Engineer: The target is a PIN domain nuclease from a bacterial toxin-antitoxin system: MKLLLDTQAFLWMQVSPERLGPKAIRLVQDPANELLLSSASSWEIAIKYAIDKLPLPEPPSKYVPDRMASSGVTALPIAHSHALHVADLPQHHRDPFDRLIIAQARMDRLTVLTADRTFDKYDVKVRWAA

The starting nanobody, numbered sequentially along its chain, is: QVQLVESGGGLVQAGGTLKLSCAASGSLSGFLDLAWYRQAPGKQRELVASIFFDGRTDYADSVKGRFTISKDNAENTLYLRMNSLKPEDTAVYYCKAGRLYSSGPLSYWGQGTQVTVSS

Predicted starting complex, target first:
């Protein structure tokens, strides 16, 4: 299956891989599954780094691509249709990054890997990171 | 380089309350993942509660609604407030701080503080 990582799940894989639950570990390690990271997550990481709210050992323009490569994570670009689909989502989140990830998952028929139980309130397939 | 020192453990009756503290020798704001673990005799160490850099918290099912994790960046201290304690909460409680380093993840652990809950 195609697994869309939310930002927290991706960062957990890097900083605290032991935090992934046994089901999540099996999903991430299964070669039949494709791991995806949205440009929305890269954007969130870049913004939070720039305002000193996310400490990284190197700039995100190096850190994120290097860790995606070492973790077997494929880039998922944002299309205009993804961004516009956000308007159709119910108002369970205020975080624009999470809402864009949900819109992409709905339109591209992706399963989201997340620890945020709020994702279950949307019409998207979810697998739990923890 | 960073030392973590837990305090606030002790003996308490079932139904009681304790507040654990984890004092860090350096800034907590440089850590992405701060957590409390516990280990009961003869068991593996297990996650109790965590707080991520953006303030999101997570709790083991066995402690949800009873325990609260928090941090104070000005005091460089991580807290665990434990309410409605049960004998099964008896364990050594450890503080953990995780950060990214250029060669991979780096975690620091405290020495632990004993919590004993009598029936």
């Amino acid at each position: 299956m195609k697994l869309l990582l939310d930002t927290q799940a991706f960062l957990w894989m890097q900083v605290s891989p032991e935090r992934l639950g046994p089901k999540a570990i099996r999903l991430v390690q299964d070669p039949a599954n494709e791991l995806l990271l949205s440009s929305a997550s890269s954007w969130e990481i870049a913004i939070k780094y720039a305002i000193d709210k996310l400490p990284l050992p190197e700039p995100p323009s190096k850190y994120v691509p290097d860790r995606m490569a070492s973790s077997g994570v494929t880039a998922l670009p944002i299309a205009h249709s993804h961004a516009l689909h956000v308007a159709d989502l119910p108002q369970h989140h205020r975080d624009p990054f999470d809402r864009l990830i949900i819109a992409q998952a709905r339109m591209d028929r992706l399963t989201v890997l997340t620890a945020d139980r709020t994702f279950d309130k949307y019409d998207v397939k979810v697998r739990w990171a923890a | 380089q960073v030392q973590l020192v837990e305090s606030g453990g002790g003996l308490v009756q079932a139904g009681g309350t304790l507040k654990l503290s984890c004092a860090a020798s350096g800034s907590l704001s440089g850590f992405l993942d701060l957590a409390w673990y516990r280990q009961a005799p003869g068991k593996q160490r297990e996650l109790v509660a965590s707080i991520f850099f953006d303030g999101r918290t997570d709790y083991a099912d066995s402690v949800k609604g009873r325990f609260t994790i928090s941090k104070d960046n000005a005091e460089n201290t991580l807290y665990l407030r434990m309410n409605s304690l049960k004998p099964e909460d008896t364990a050594v409680y450890y503080c953990k701080a995780g950060r990214l380093y250029s060669s991979g993840p780096l975690s620091y652990w405290g020495q632990g503080t004993q919590v004993t809950v009598s029936s």

How does it sit?

Analyst: It has no reliable pose. All structures and binding outcomes here are computed, not measured.

Engineer: The first round mutates the nanobody with Gly30→Asp, Phe53→Ile and Arg99→Ser, one per CDR. Can that be regarded as beneficial?

Analyst: No, it is predicted to be detrimental. The pose stays uncertain, so contacts cannot say why.

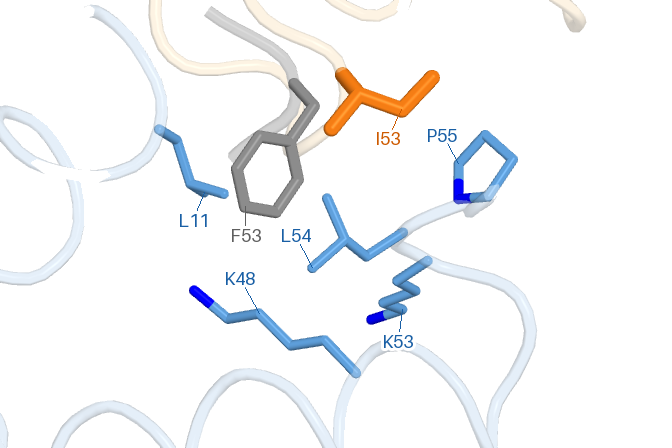
Phe53→Ile near target Leu11, Lys48 and Leu54, with old side chains gray, new ones orange and target residues blue. In every panel, a dashed line is a polar contact in that particular model; the text follows the consensus of the predictions, so the two can differ.

Engineer: Is binding better after Leu32→Tyr and Lys96→Asn, or not?

Analyst: It's predicted to be worse, again without a dependable pose.

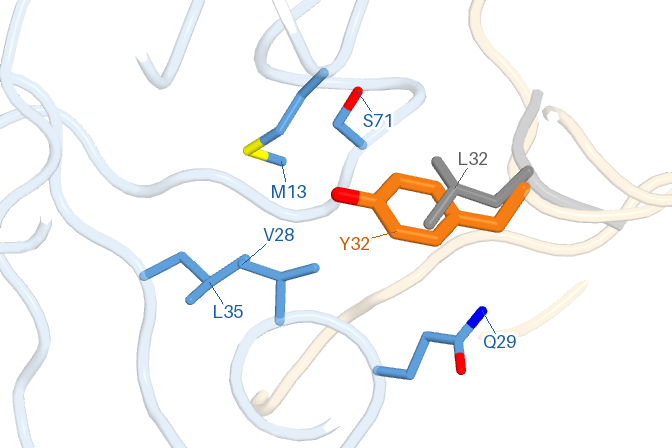
Leu32→Tyr near target Met13, Val28 and Leu35, with the old binder laid onto the new pose.

Engineer: Is binding lost with Phe52→Arg and Ser102→Asn?

Analyst: Yes, predicted binding declines, and the placement remains unresolved.

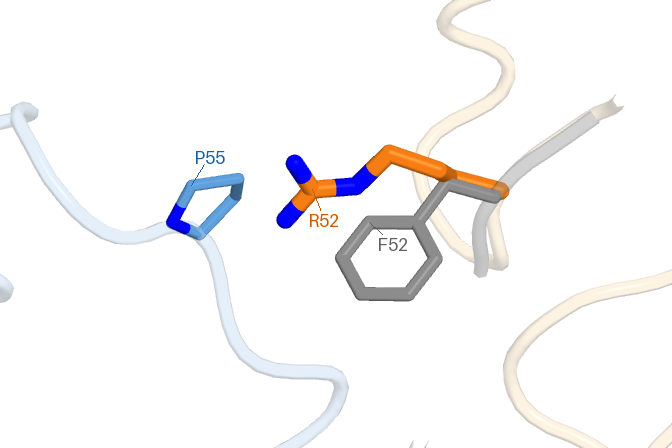
Phe52→Arg near target Pro55, with the old binder superimposed on the new pose.

Engineer: Are Gly30→Trp and Phe53→Asn an upgrade or a downgrade?

Analyst: A predicted downgrade, with no trustworthy interface to interpret. The start remains the running best.

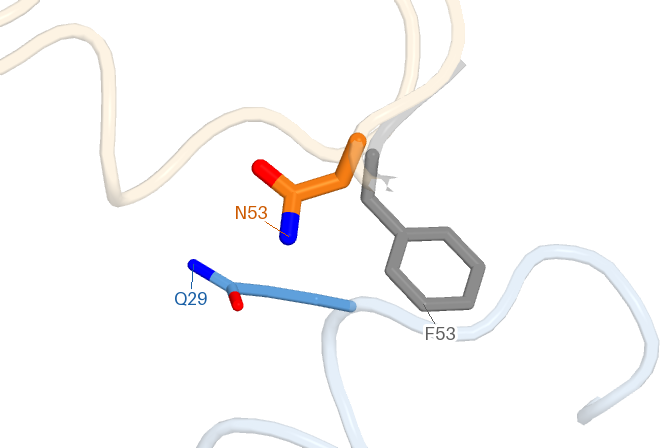
Phe53→Asn near target Gln29, with the old binder overlaid on the new pose.

Engineer: Can Gly30→Ser in CDR1 and Pro105→Ser in CDR3 be considered beneficial?

Analyst: Yes, the predictions favor them, and this becomes the running best. A confident pose appears, with Ser30 grazing target Pro55 and Ser105 resting against target Val15. Replacing proline frees a backbone NH and adds a hydroxyl, which may help, though either mutation could be responsible.

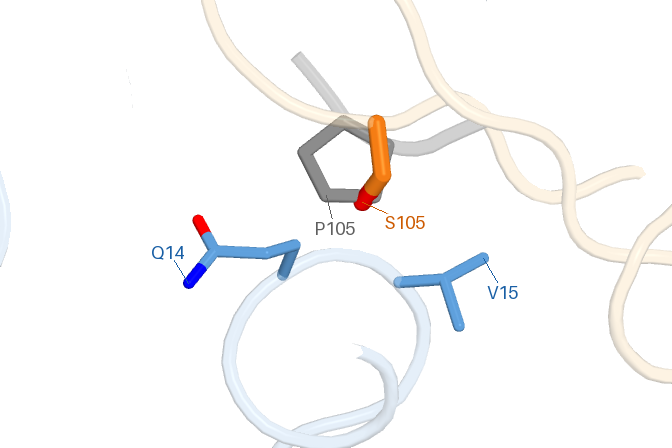
Pro105→Ser beside target Gln14 and Val15.

Engineer: In CDR2, Arg56 hydrogen-bonds to target Gln8, and Asp58 brushes target Arg19. Is binding better after Arg56→Ile and Asp58→Gln?

Analyst: Not better; it's predicted to be about unchanged, so neither stays. Ile56 only skims Gln8, while Gln58 packs against target Trp12. The new packing may offset the lost bond.

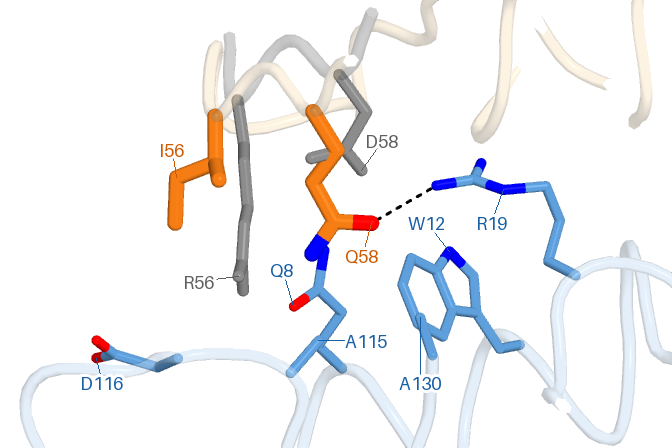
Arg56→Ile and Asp58→Gln with target Gln8, Trp12 and Arg19.

Engineer: Ser29 grazes target Pro55, and Phe53 lies against target Leu11, Lys48 and Leu54. Is binding lost with Ser29→Glu and Phe53→Tyr?

Analyst: No, it's preserved in the model, and the running best stands. Both keep the same contacts, suggesting that tyrosine's ring does the same job as phenylalanine's.

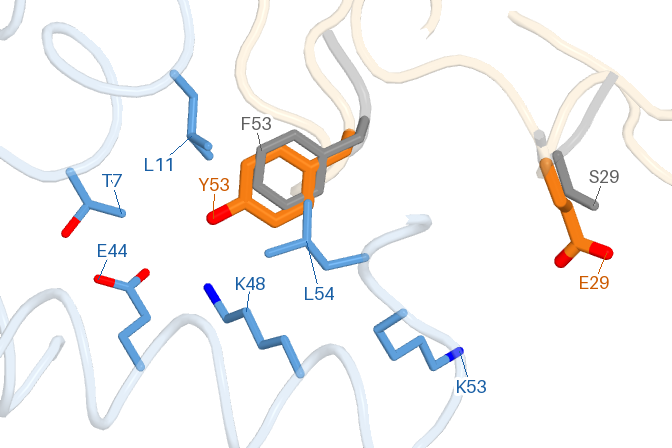
Phe53→Tyr and Ser29→Glu with target Leu11, Lys48 and Leu54.

Engineer: In CDR3, Tyr101 lightly touches target Pro57 and Tyr63, and Ser102 skims target Pro57, Glu58 and Arg67. Are Tyr101→Glu and Ser102→Thr an upgrade or a downgrade?

Analyst: A predicted upgrade, and both are carried forward. Their light contacts are unchanged, and nanobody Leu32 actually loses its packing on target Leu54, so contacts don't explain the gain.

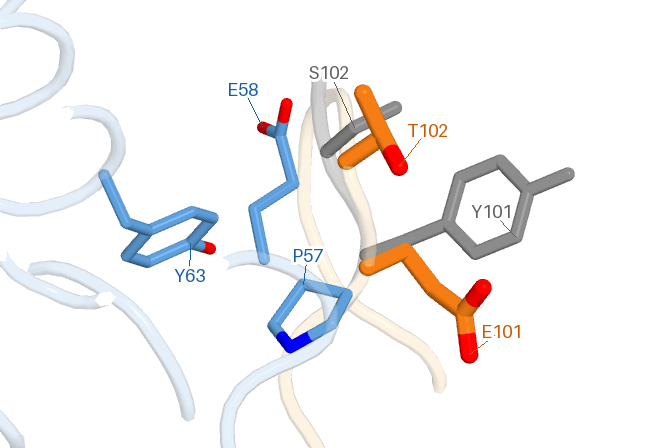
Ser102→Thr and Tyr101→Glu with target Pro57, Glu58 and Tyr63.

Engineer: Nanobody Asp54 grazes target Lys48. Ser105 sits on target Val15 and hydrogen-bonds to the backbone of target Gln14 and Val15. Can Asp54→Glu and Ser105→Pro be regarded as beneficial?

Analyst: No, they're modelled as detrimental and are dropped. Glu54 forms a salt bridge with Lys48 but comes close to the like-charged target Glu44. Pro105 still packs on Val15 but cannot donate hydrogen bonds. Either cost could matter, and Leu32 also shifts from target Leu11 to target Leu54.

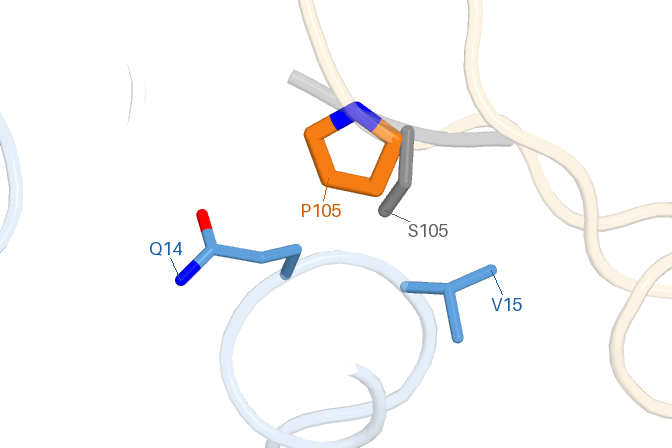
Ser105→Pro beside target Gln14 and Val15.

Engineer: Ser50 hydrogen-bonds to target Arg19, while Phe53 and Ser105 sit as before. Is binding better after Ser50→Asp, Phe53→Tyr and Ser105→Tyr, or not?

Analyst: It's predicted to be far worse, and the confident pose disappears. Tyr53 was tolerated earlier, so suspicion falls on the charge at 50 or the bulk at 105.

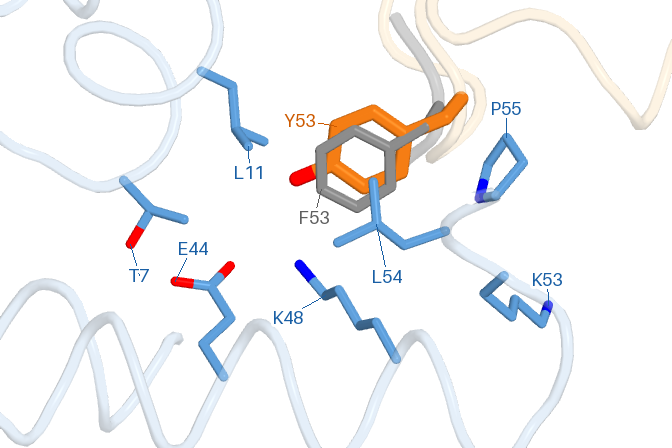
Phe53→Tyr with target Leu11, Lys48 and Leu54.

Engineer: Leu32 in CDR1 packs against target Leu11, Val15 and Pro55, and Phe53 against target Leu11, Lys48 and Leu54. Is binding lost with Leu32→Ile and Phe53→Gly?

Analyst: No, predicted binding holds about level, and the running best stays. Ile32 contacts target Val15, Leu54 and Pro55, while Gly53 only brushes target Lys53 and Pro55. Nanobody Asp54 gains packing and a salt bridge with Lys48, plus a backbone hydrogen bond with target Lys53, perhaps compensating for the missing ring.

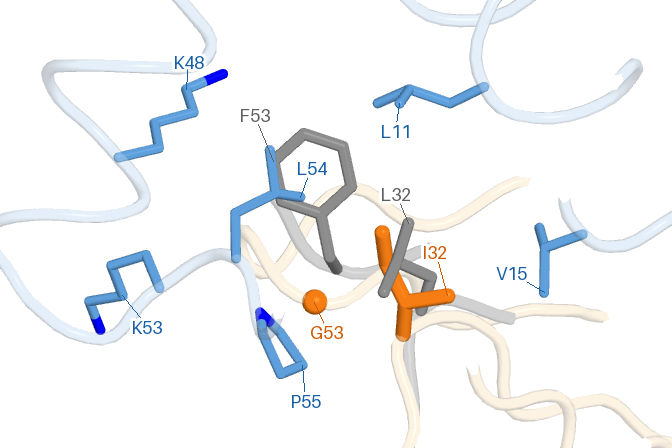
Leu32→Ile and Phe53→Gly with target Leu11, Val15, Leu54 and Pro55.

Engineer: Leu32 sits as before, Arg56 now bonds to target Gln8 and forms a salt bridge with target Asp98, and Asp58 has no steady contact. Are Leu32→Ile, Arg56→Lys and Asp58→Asn an upgrade or a downgrade?

Analyst: A computed upgrade, giving a new running best. Ile32 trades target Leu11 for target Leu54, Lys56 keeps the salt bridge, and Asn58 packs on target Trp12. Thr102 adds a backbone hydrogen bond to target Arg67. A neutral amide may lie against tryptophan more comfortably than a carboxylate, but no single mutation can take the credit.

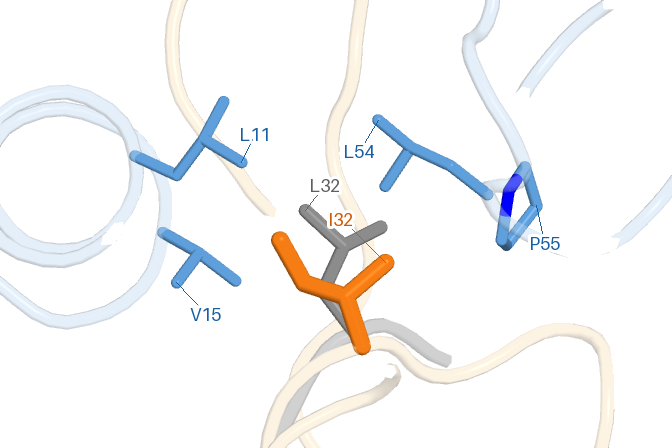
Leu32→Ile with target Leu11, Val15, Leu54 and Pro55.

Engineer: Leu28 in CDR1 makes no steady contact, and Gly98 in CDR3 grazes target Val15. Can Leu28→Ile and Gly98→Asp be considered beneficial?

Analyst: Yes, they're predicted to help, and both join the running best. Ile28 still has no steady partner. The nanobody's Asp98 packs on Val15, possibly filling space that glycine left empty. Phe53 gains packing on target Lys53, but Ile32 leaves Val15, Asp33 loses a hydrogen bond to target Ser16, and Leu47 leaves target Arg19, so the cause is uncertain.

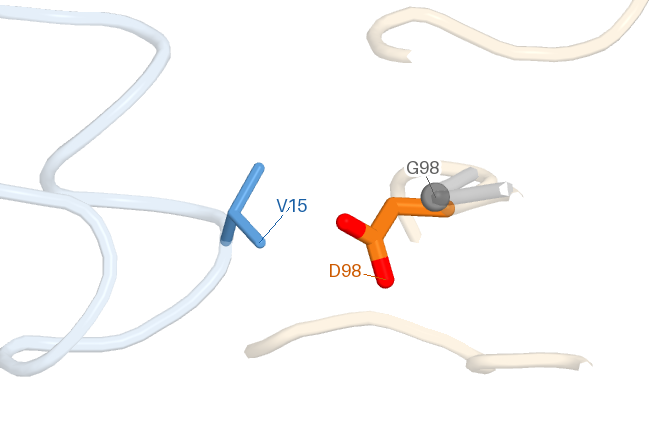
Gly98→Asp beside target Val15.

Engineer: Asn58 rests on target Trp12, and Glu101 skims target Pro57 and Tyr63. Is binding better after Asn58→Met and Glu101→Gly, or not?

Analyst: It's far worse in the prediction, so both are discarded. Met58 keeps Trp12 and reaches target Ala130, and Gly101 keeps the same light touches. Contacts don't account for the drop, though glycine may loosen CDR3.

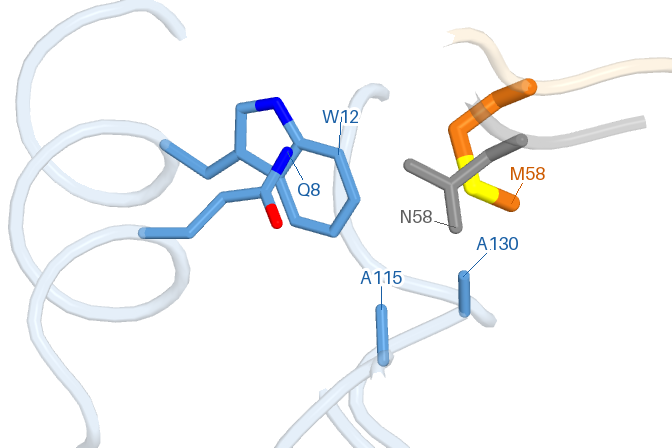
Asn58→Met with target Gln8, Trp12, Ala115 and Ala130.

Engineer: Ser30 brushes target Pro55, and Ser103 brushes target Arg67. Is binding lost with Ser30→Leu and Ser103→Gln?

Analyst: No, it's expected to stay about the same, and neither is kept. Leu30 still only grazes Pro55. Gln103 packs on Arg67, apparently to little benefit.

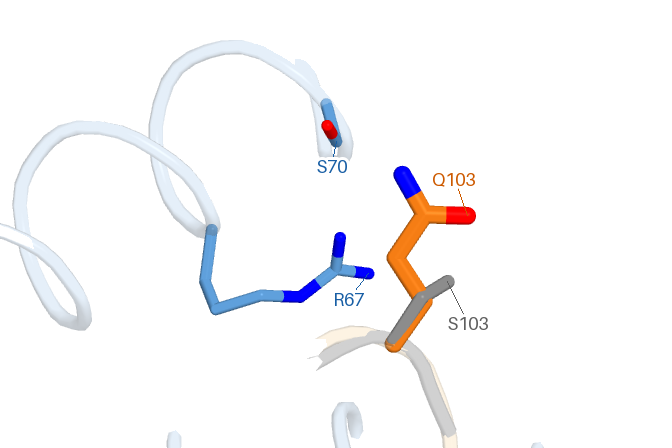
Ser103→Gln with target Arg67 and Ser70.

Engineer: Nanobody Asp98 sits on target Val15, and Ser103 skims target Arg67. Are Asp98→Leu and Ser103→Trp an upgrade or a downgrade?

Analyst: A large predicted downgrade. Leu98 packs on target Val15 and Arg19, Trp103 on target Arg67 and Ser70, and Lys96 gains a salt bridge with target Glu18. The added contacts don't explain the loss. Perhaps the bulk strains the loop, or an acid suits the vicinity of Arg19 better than leucine.

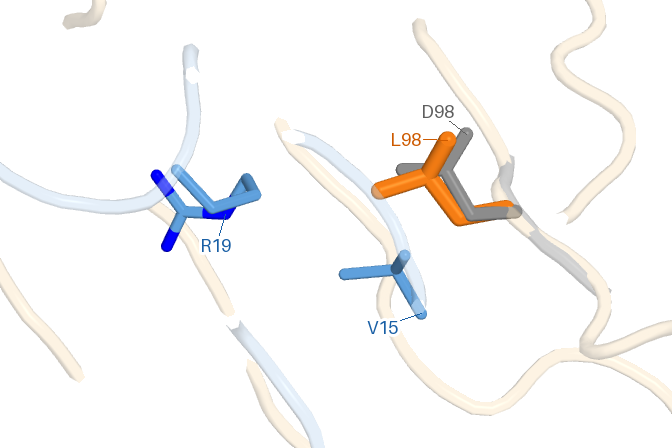
Asp98→Leu with target Val15 and Arg19.

Engineer: Which design is best overall?

Analyst: The one completed by Leu28→Ile and Gly98→Asp, which also carries Ser30, Ile32, Lys56, Asn58, Glu101, Thr102 and Ser105. It has a confident interface and is predicted to bind far better than the start: QVQLVESGGGLVQAGGTLKLSCAASGSISSFIDLAWYRQAPGKQRELVASIFFDGKTNYADSVKGRFTISKDNAENTLYLRMNSLKPEDTAVYYCKADRLETSGSLSYWGQGTQVTVSS

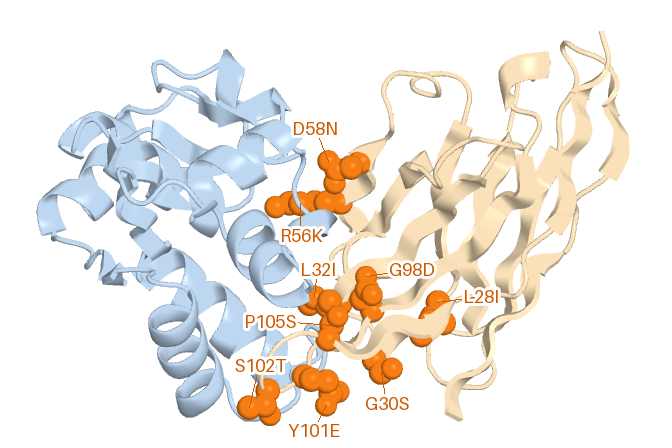
The final complex, with the target pale blue, the binder pale orange and side chains that differ from the start as orange spheres.

Engineer: What does this target want from a binder?

Analyst: The predictions favor a hydrophobic center. Phe52 covers the target's helical Gln8, Leu11 and Trp12, and Leu100 covers target Gln14, Val15 and Tyr63. Ile32 and Phe53 meet the target loop at Leu54 and Pro55, although the ring at 53 appears replaceable.

Around that center, they favor modest polar side chains. Ser105 hydrogen-bonds to the backbone of target Val15, nanobody Asp98 packs on that valine, and Asn58 rests on target Trp12. Asp33 and Ser50 engage target Arg19, while Lys56 pairs with target Asp98. Like charges remain between Asp54 and target Glu44, and between framework Lys64 and target Arg117.

They disfavor variants with proline or tyrosine at 105, aspartate at 50, glutamate at 54, methionine at 58 with glycine at 101, or leucine at 98 with tryptophan at 103. These mutations all come in combinations, so individual blame is uncertain, but extra contacts alone do not ensure better predicted binding.